Editing a minibinder against a Providencia helix-turn-helix transcriptional regulator

The starting design was a 71-residue minibinder that laid its first helix, and the loop after its second, against a helix-turn-helix transcriptional regulator from Providencia. All structures and outcomes described here were computed, not measured.

The target, possibly one domain of the full protein: MNSTNSISSQVGLNLKKLRCDAGFTAFQFAKLVGIKSEQQLYRYERGVNKIGIDELVAALKALDISIGDFFEQIDKESLATDEFVDIDKEKHYIETQMIIDPSSNTY

The starting binder: EEEEEEEEEEEKLRLFKEFFRAIREYAATGDPEKAKRIIKLYKRLAPYFKDSPIFKELMTPEARKILEEIQ

Folding the sequences together gives this model.
């Protein structure tokens, strides 16, 4: 089993993107989430170490990202194939509506 | 050993990726085969989280709704 195409590498890459977009340094984020050190966070982000689901959930919660949306993004990156046939343009339209905050009304 | 433990964590991540993929595919198609896949994946995942508050984060409202529909 080679880890070059591992889920950990995909998770780490996307977590780094989200962390950077939110404006956290590796040091700040590791401390916020409870990861041992910025070095361990870097290893998770590069896929060198395999982040556990507990730490991943804590990280995504700190970023206010739905874990379902997170894995959907990863799935899109590793898919682009025939198994995606029944979802046409509709998925982009739906995601756009969900991302845009139309509700000045909370509900 | 650390290496063995990390392989287990990677398997959990893979199962969750497949779980949310099956959720999305079922939501798009209503295919009973996708519903069966969701249940199968849920059963494999549940033992890891039965005593964990993480279960609440993993079972998003959308996922819970679908699990109730396909019983």
């Amino acid at each position: 089993m080679n880890s070059t195409n591992s889920i950990s590498s995909q998770v780490g890459l996307n977590l780094k993107k989200l962390r950077c977009d939110a404006g956290f340094t590796a040091f700040q984020f590791a401390k916020l989430v409870g990861i041992k050190s910025e070095q361990q966070l870097y290893r998770y982000e590069r896929g060198v170490n395999k982040i556990g689901i507990d730490e991943l959930v804590a990280a995504l919660k700190a970023l206010d990202i739905s874990i379902g949306d997170f894995f959907e993004q990863i799935d899109k990156e590793s898919l682009a194939t025939d198994e995606f046939v029944d979802i046409d343009k509709e998925k982009h339209y739906i995601e756009t509506q969900m991302i845009i905050d139309p509700s000045s009304n909370t509900y | 050993e650390e290496e063995e433990e990390e392989e287990e964590e990677e398997e959990k991540l893979r199962l969750f990726k497949e779980f949310f993929r099956a959720i999305r595919e079922y939501a798009a198609t209503g295919d009973p085969e996708k519903a069966k896949r969701i249940i199968k994946l849920y059963k494999r995942l549940a033992p890891y989280f039965k005593d964990s508050p993480i279960f609440k984060e993993l079972m998003t409202p959308e996922a819970r709704k679908i699990l109730e529909e396909i019983q």

Binder L13, F16 and F20 covered a hydrophobic patch formed by target I7, I53, I67 and F71, while binder K17 and R24 made salt bridges with target D75. In the binder's loop, I54 and L58 rested on target V57 and I67 respectively, and binder E57 paired with target K61. Each trial edited the best design so far.

Trial 1 made E9->M, E10->R, R14->F and R21->G, a probable large impairment of binding. The variant could not be placed reliably on the target. Binder E9 had hydrogen-bonded to the backbone of target I53, and binder E10 to target S6. Losing those bonds may have mattered, but no edit could be singled out.

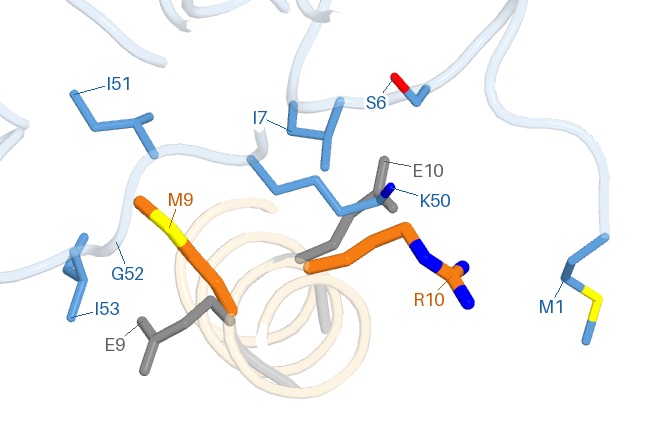
E10->R and E9->M overlaid on the earlier pose near target S6, K50 and I53, with old side chains gray, new ones orange and target residues blue. Here and below, any dashes link polar atoms that lie close in one sampled model; the description keeps to bonds found in a majority of the models.

In trial 2, the predicted binding call for F20->R and R21->E was a large loss. No dependable pose emerged. Binder F20 had covered target I67, G68 and F71, a nonpolar surface ill suited to arginine, and the new glutamate may have repelled target D75.

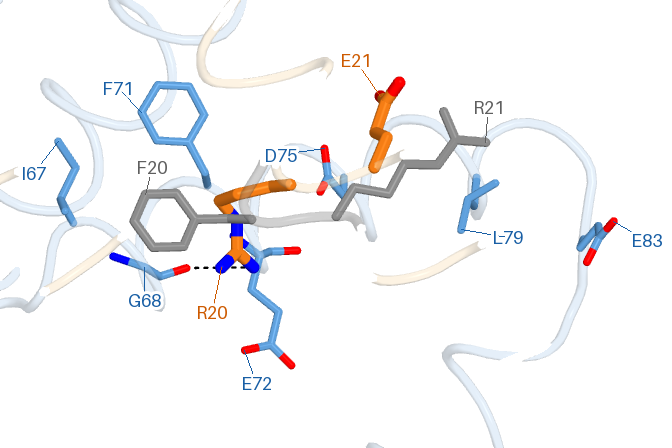
F20->R and R21->E near target I67, F71 and D75.

The model said that K12->W, L13->I, R21->N and I54->H, in trial 3, greatly weakened the interface. The binder's placement became uncertain. Its L13 had lain against target I7 and I53, and its I54 against target D54 and V57, so reshaping either side chain could have spoiled a close fit.

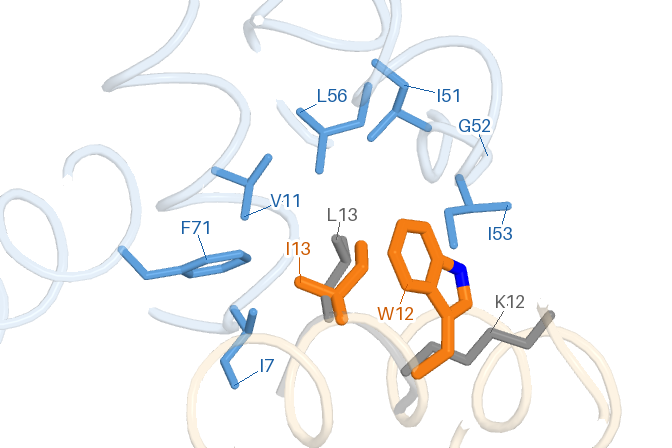
L13->I and K12->W near target I7, I53 and F71.

The computed outcome of E8->I and E11->R, in trial 4, was a more stable complex. Neither position touched the target steadily before or after, so direct contacts did not explain it. The pose shifted, bringing binder K17 against target D75 and binder L58 against target V57. Thinning a crowded run of negative charges may have helped. Both edits were carried forward.

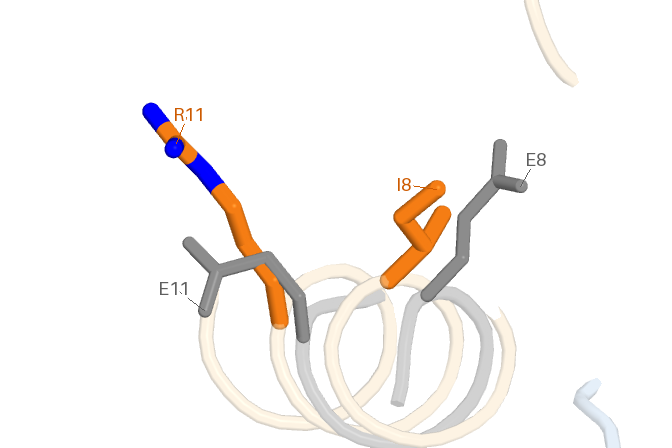
E11->R and E8->I, with no target residue close enough to draw.

Trial 5 made K17->F and I54->V, a probable impairment. The phenylalanine kept the lysine's neighbors but could not form its salt bridge with target D75. The smaller valine also kept its partners, though nearby binder L58 slipped off target I53 and V57. Either edit could have been responsible.

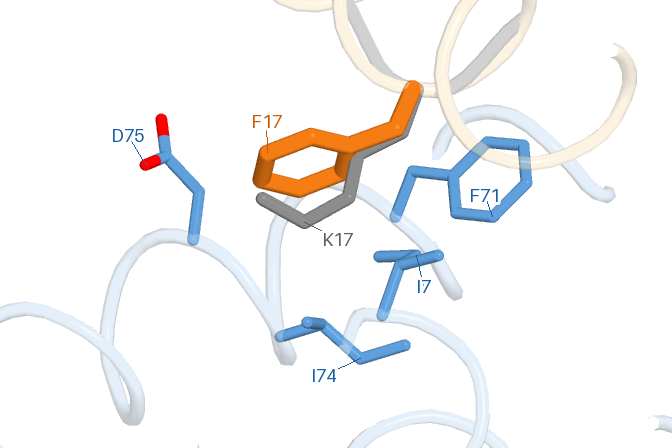
K17->F near target I7, F71, I74 and D75, with the old binder overlaid on the new pose.

In trial 6, the predicted call for L15->V, K40->E and E57->V was a loss. Of these binder positions, only 57 had steady target contacts. Valine there still touched target V57 but gave up the salt bridge to target K61, a plausible cause of the decline.

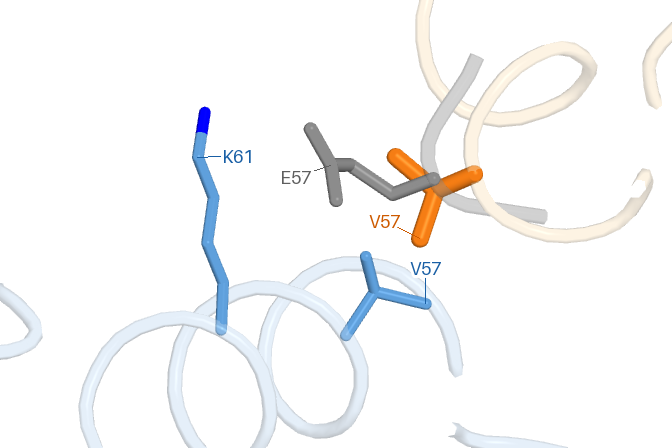
E57->V beside target V57 and K61.

According to the model, trial 7's E5->S, E9->I, R14->L and E62->Q greatly strengthened the interface. Binder L14 settled against target I7, which the arginine had only grazed, and binder position 9 moved from target G52 to target K50. In the shifted pose, binder E7 and I8 also reached target Y93. Better nonpolar packing probably contributed, though no edit was tested alone. All four were kept.

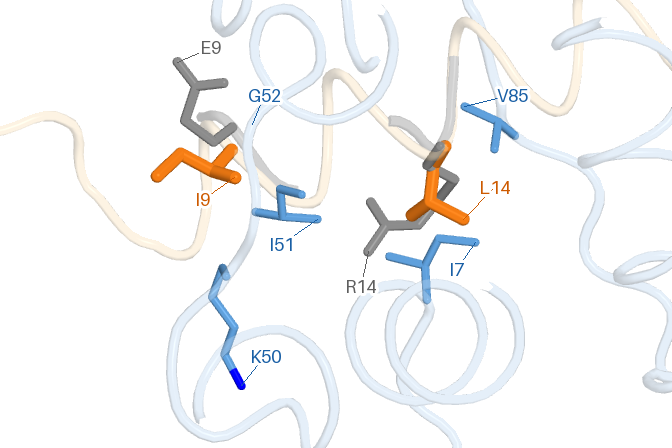
E9->I and R14->L near target I7, K50 and G52, with the old binder overlaid on the new pose.

Trial 8 combined L15->K, E57->K and L58->K, and the computed outcome was a far less stable complex. No convincing pose remained. Charges replaced leucines that had rested on target I94, V57 and I67, and a positive residue replaced the acidic partner of target K61. Any of these mismatches could have hurt.

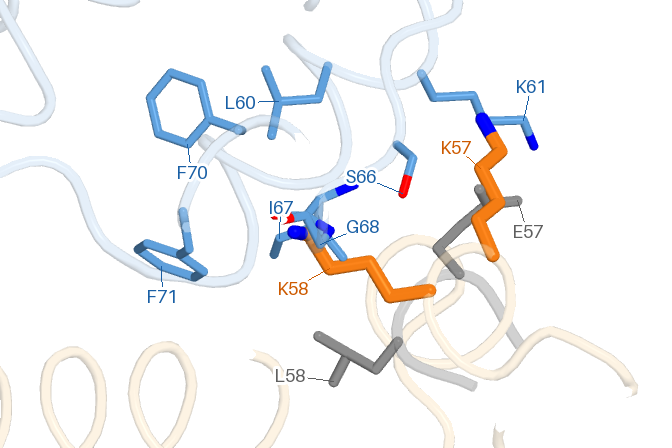
E57->K and L58->K overlaid on the earlier pose near target K61 and I67.

Trial 9 made K12->V, K40->N and I54->Y, a probable severe impairment. Binder position 12 traded target M98 for target I53, and binder position 40 lost its salt bridge with target D88. The tyrosine reached target A58 but left target I53, perhaps being too bulky for the isoleucine's place.

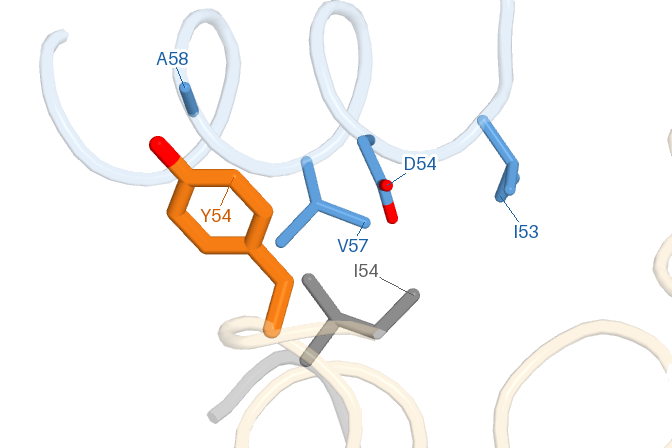
I54->Y among target I53, D54, V57 and A58.

In trial 10, the predicted binding call for I8->L, L45->F and E57->D was a gain. The shorter aspartate preserved the salt bridge with target K61. As the pose shifted, binder L8 and K12 met target I100, which binder F45 just brushed, and binder R11 lay against target M98 and hydrogen-bonded to the backbone of target I99. How much these new contacts contributed was unclear. All three edits joined the best design so far.

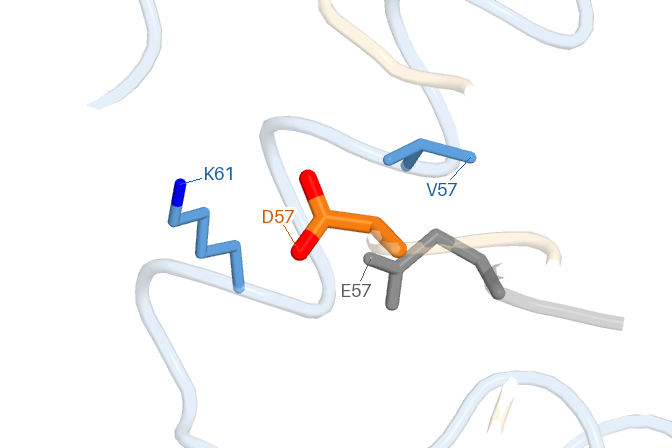
E57->D beside target V57 and K61.

The model said that E1->S and P47->K, in trial 11, left the interface about as strong as before. Neither position had a steady target partner. The binder's L8, R11 and K12 lost contacts with target I99 and I100 at little apparent cost, suggesting that these were dispensable. The edits were not kept.

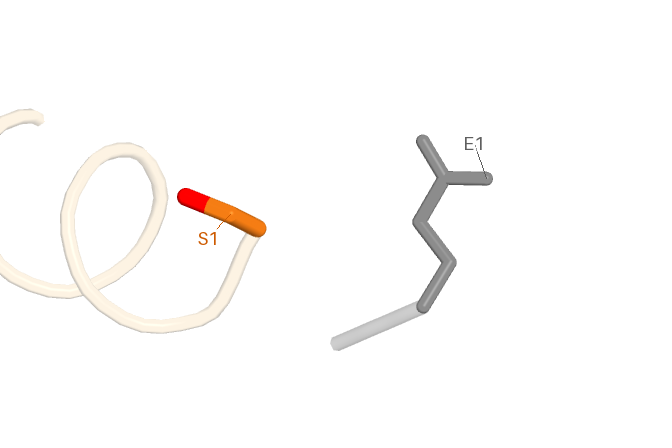
E1->S with the old binder overlaid on the new pose and no target residue near enough to draw.

The computed outcome of F16->L and K17->F, in trial 12, was essentially unchanged stability. The leucine held on to target I53 and added target F71. The phenylalanine lost the salt bridge to target D75 but still covered target I7, F71 and I74, hinting that the lysine's hydrocarbon stem did much of its work. Neither edit was adopted.

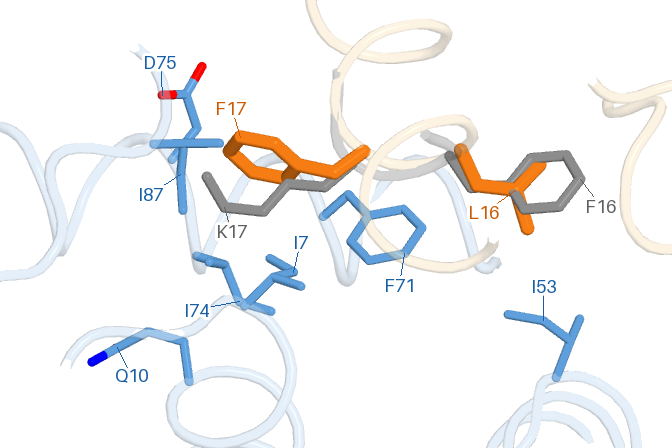
K17->F and F16->L near target I7, I53, F71 and D75.

Trial 13 made L8->D, I9->E, I54->L and D57->G, a probable large impairment. The new acids gave up packing against target I100 and K50, and the leucine no longer reached target I53. Glycine, lacking a side chain, lost the salt bridge to target K61 and scarcely met target V57. Several losses may have added up.

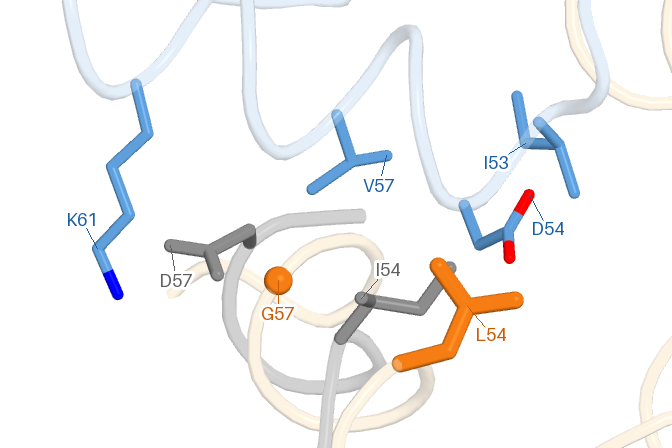
I54->L and D57->G near target I53, D54, V57 and K61.

In trial 14, the predicted call for L8->I and K40->E was no real change. Binder K40 had only skimmed target E95, so it had little to lose. Contacts with target M98, I99 and I100 fell away, again suggesting a minor role for that loop. The best design so far stayed as it was.

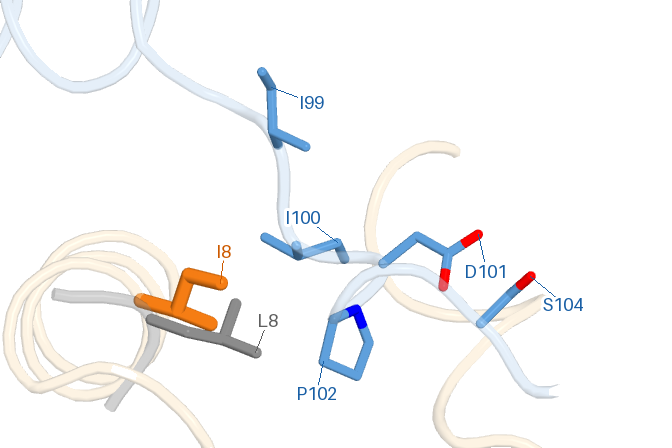
L8->I near target I99, I100 and D101.

For L14->Q, K17->F, I54->V and D57->P, in trial 15, the model indicated a much weaker interface. The edited residues lost salt bridges to target D75 and K61, and the valine fell short of target I53 and V57. Glutamine still touched target I7, but its polar end probably suited that residue less well than leucine had.

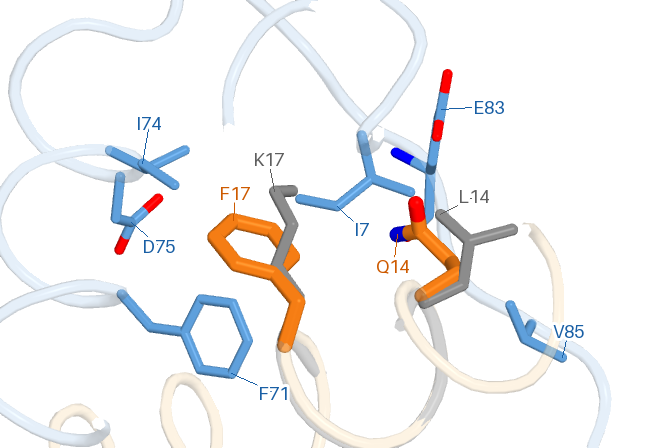
K17->F and L14->Q near target I7, F71 and D75, with the old binder overlaid on the new pose.

Trial 16 paired I9->W with L14->N, and the computed outcome was a strongly destabilized complex. The tryptophan spread over target I7, S8 and K50 and hydrogen-bonded to the backbone of target I51. However, the asparagine hardly reached target I7, and binder E10 lost its hold on target S8. The large ring may have gained contacts at its neighbors' expense, or the leucine may simply have been missed.

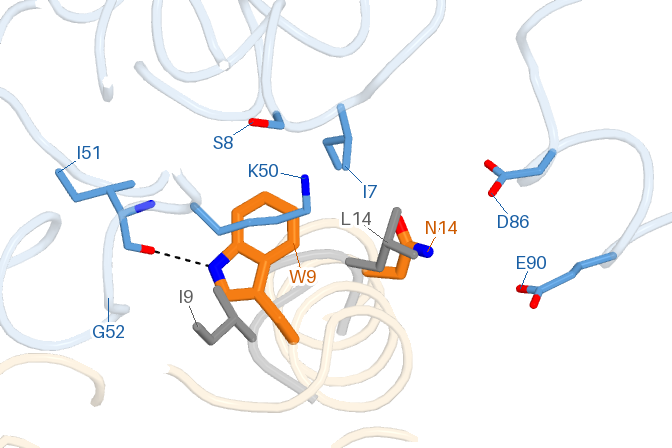
I9->W and L14->N near target I7, S8, K50 and I51.

Trial 17 made F16->K and E18->I, a probable major impairment. The variant had no trustworthy pose. Removing binder E18 might have eased repulsion from target E90, but any benefit was presumably outweighed by placing a charge where binder F16 had covered the hydrophobic target I53.

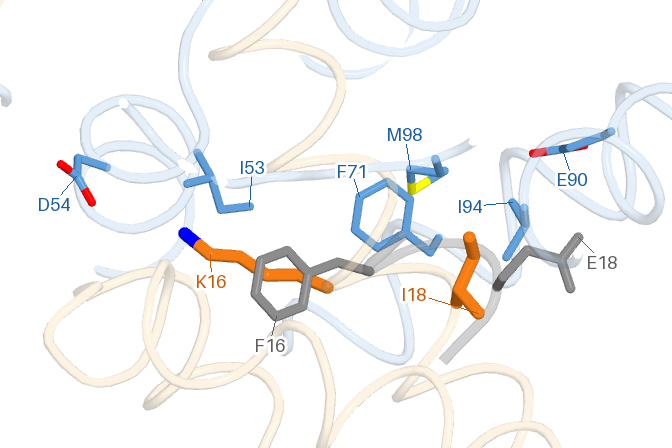
E18->I and F16->K overlaid on the earlier pose near target I53, E90 and I94.

In trial 18, the predicted binding call for P47->K, D57->V and I66->V was a heavy loss. Binder positions 47 and 66 made no lasting target contact. Valine at binder position 57 touched target V57 and I67, but this extra nonpolar contact apparently could not replace the salt bridge with target K61.

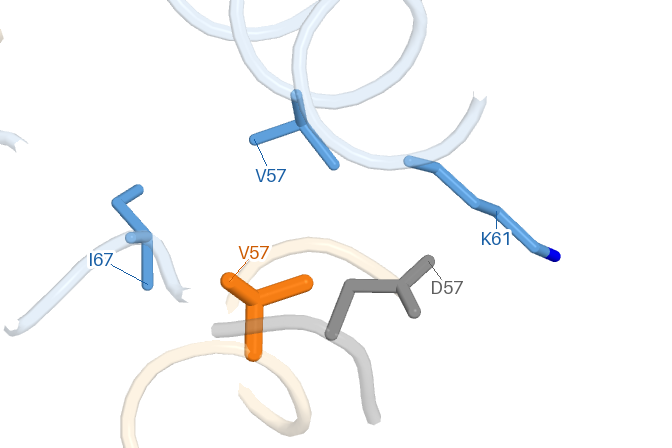
D57->V near target V57, K61 and I67.

The model said that P47->K, D57->V and K65->R, in trial 19, sharply weakened the interface. Binder position 65 had no steady target partner, and the bridge to target K61 was again missing. Since P47->K had been tolerated in trial 11, D57->V was the likeliest cause, although it was never tried alone.

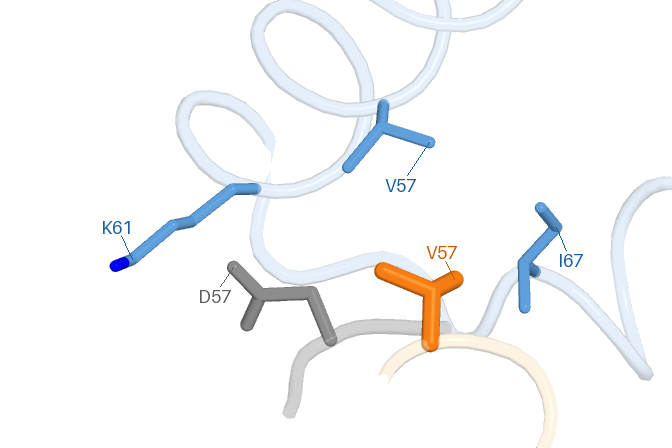
D57->V with target V57, K61 and I67 alongside.

The best design overall came from trial 10 and was predicted to bind far better than the start. It carried E5->S, E8->L (by way of isoleucine), E9->I, E11->R, R14->L, L45->F, E57->D and E62->Q.

Its sequence: EEEESEELIERKLLLFKEFFRAIREYAATGDPEKAKRIIKLYKRFAPYFKDSPIFKDLMTPQARKILEEIQ

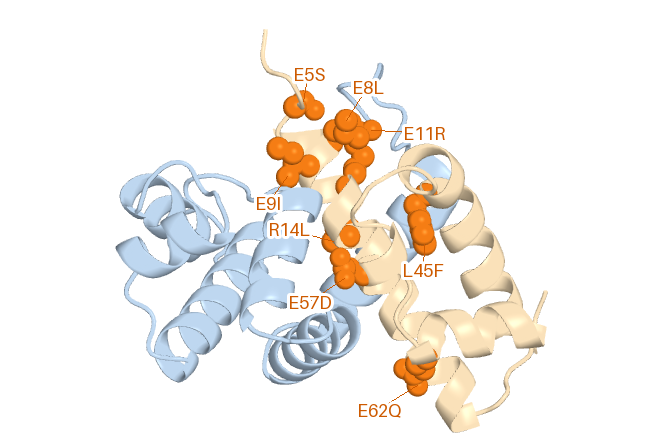
The final complex, with the target pale blue, the binder pale orange and side chains that differ from the start shown as orange spheres.

The predictions favored a nonpolar helix face, with binder L13, L14, F16 and F20 covering target I7, I53, I67 and F71, and binder I9 against target K50. Leucine was tolerated at binder position 16, whereas variants with a charge at 16 or 20, or an amide at 14, fared badly. Polar contacts bordered this face, with binder E10 bonding to target S8 and binder K17, R21 and R24 pairing with target D75. Phenylalanine could stand in at binder position 17 in one combination, but every variant lacking R21 fell far behind.

In the binder's loop, the predictions favored isoleucine at 54, against target I53 and V57, and an acid at 57, facing target K61. Every variant that abandoned either did worse, though always alongside other edits. Contacts with target M98 to I100 seemed more expendable. The changes to avoid, by these predictions, were charges on the hydrophobic patch and extra packing gained at the cost of the salt bridge to target K61.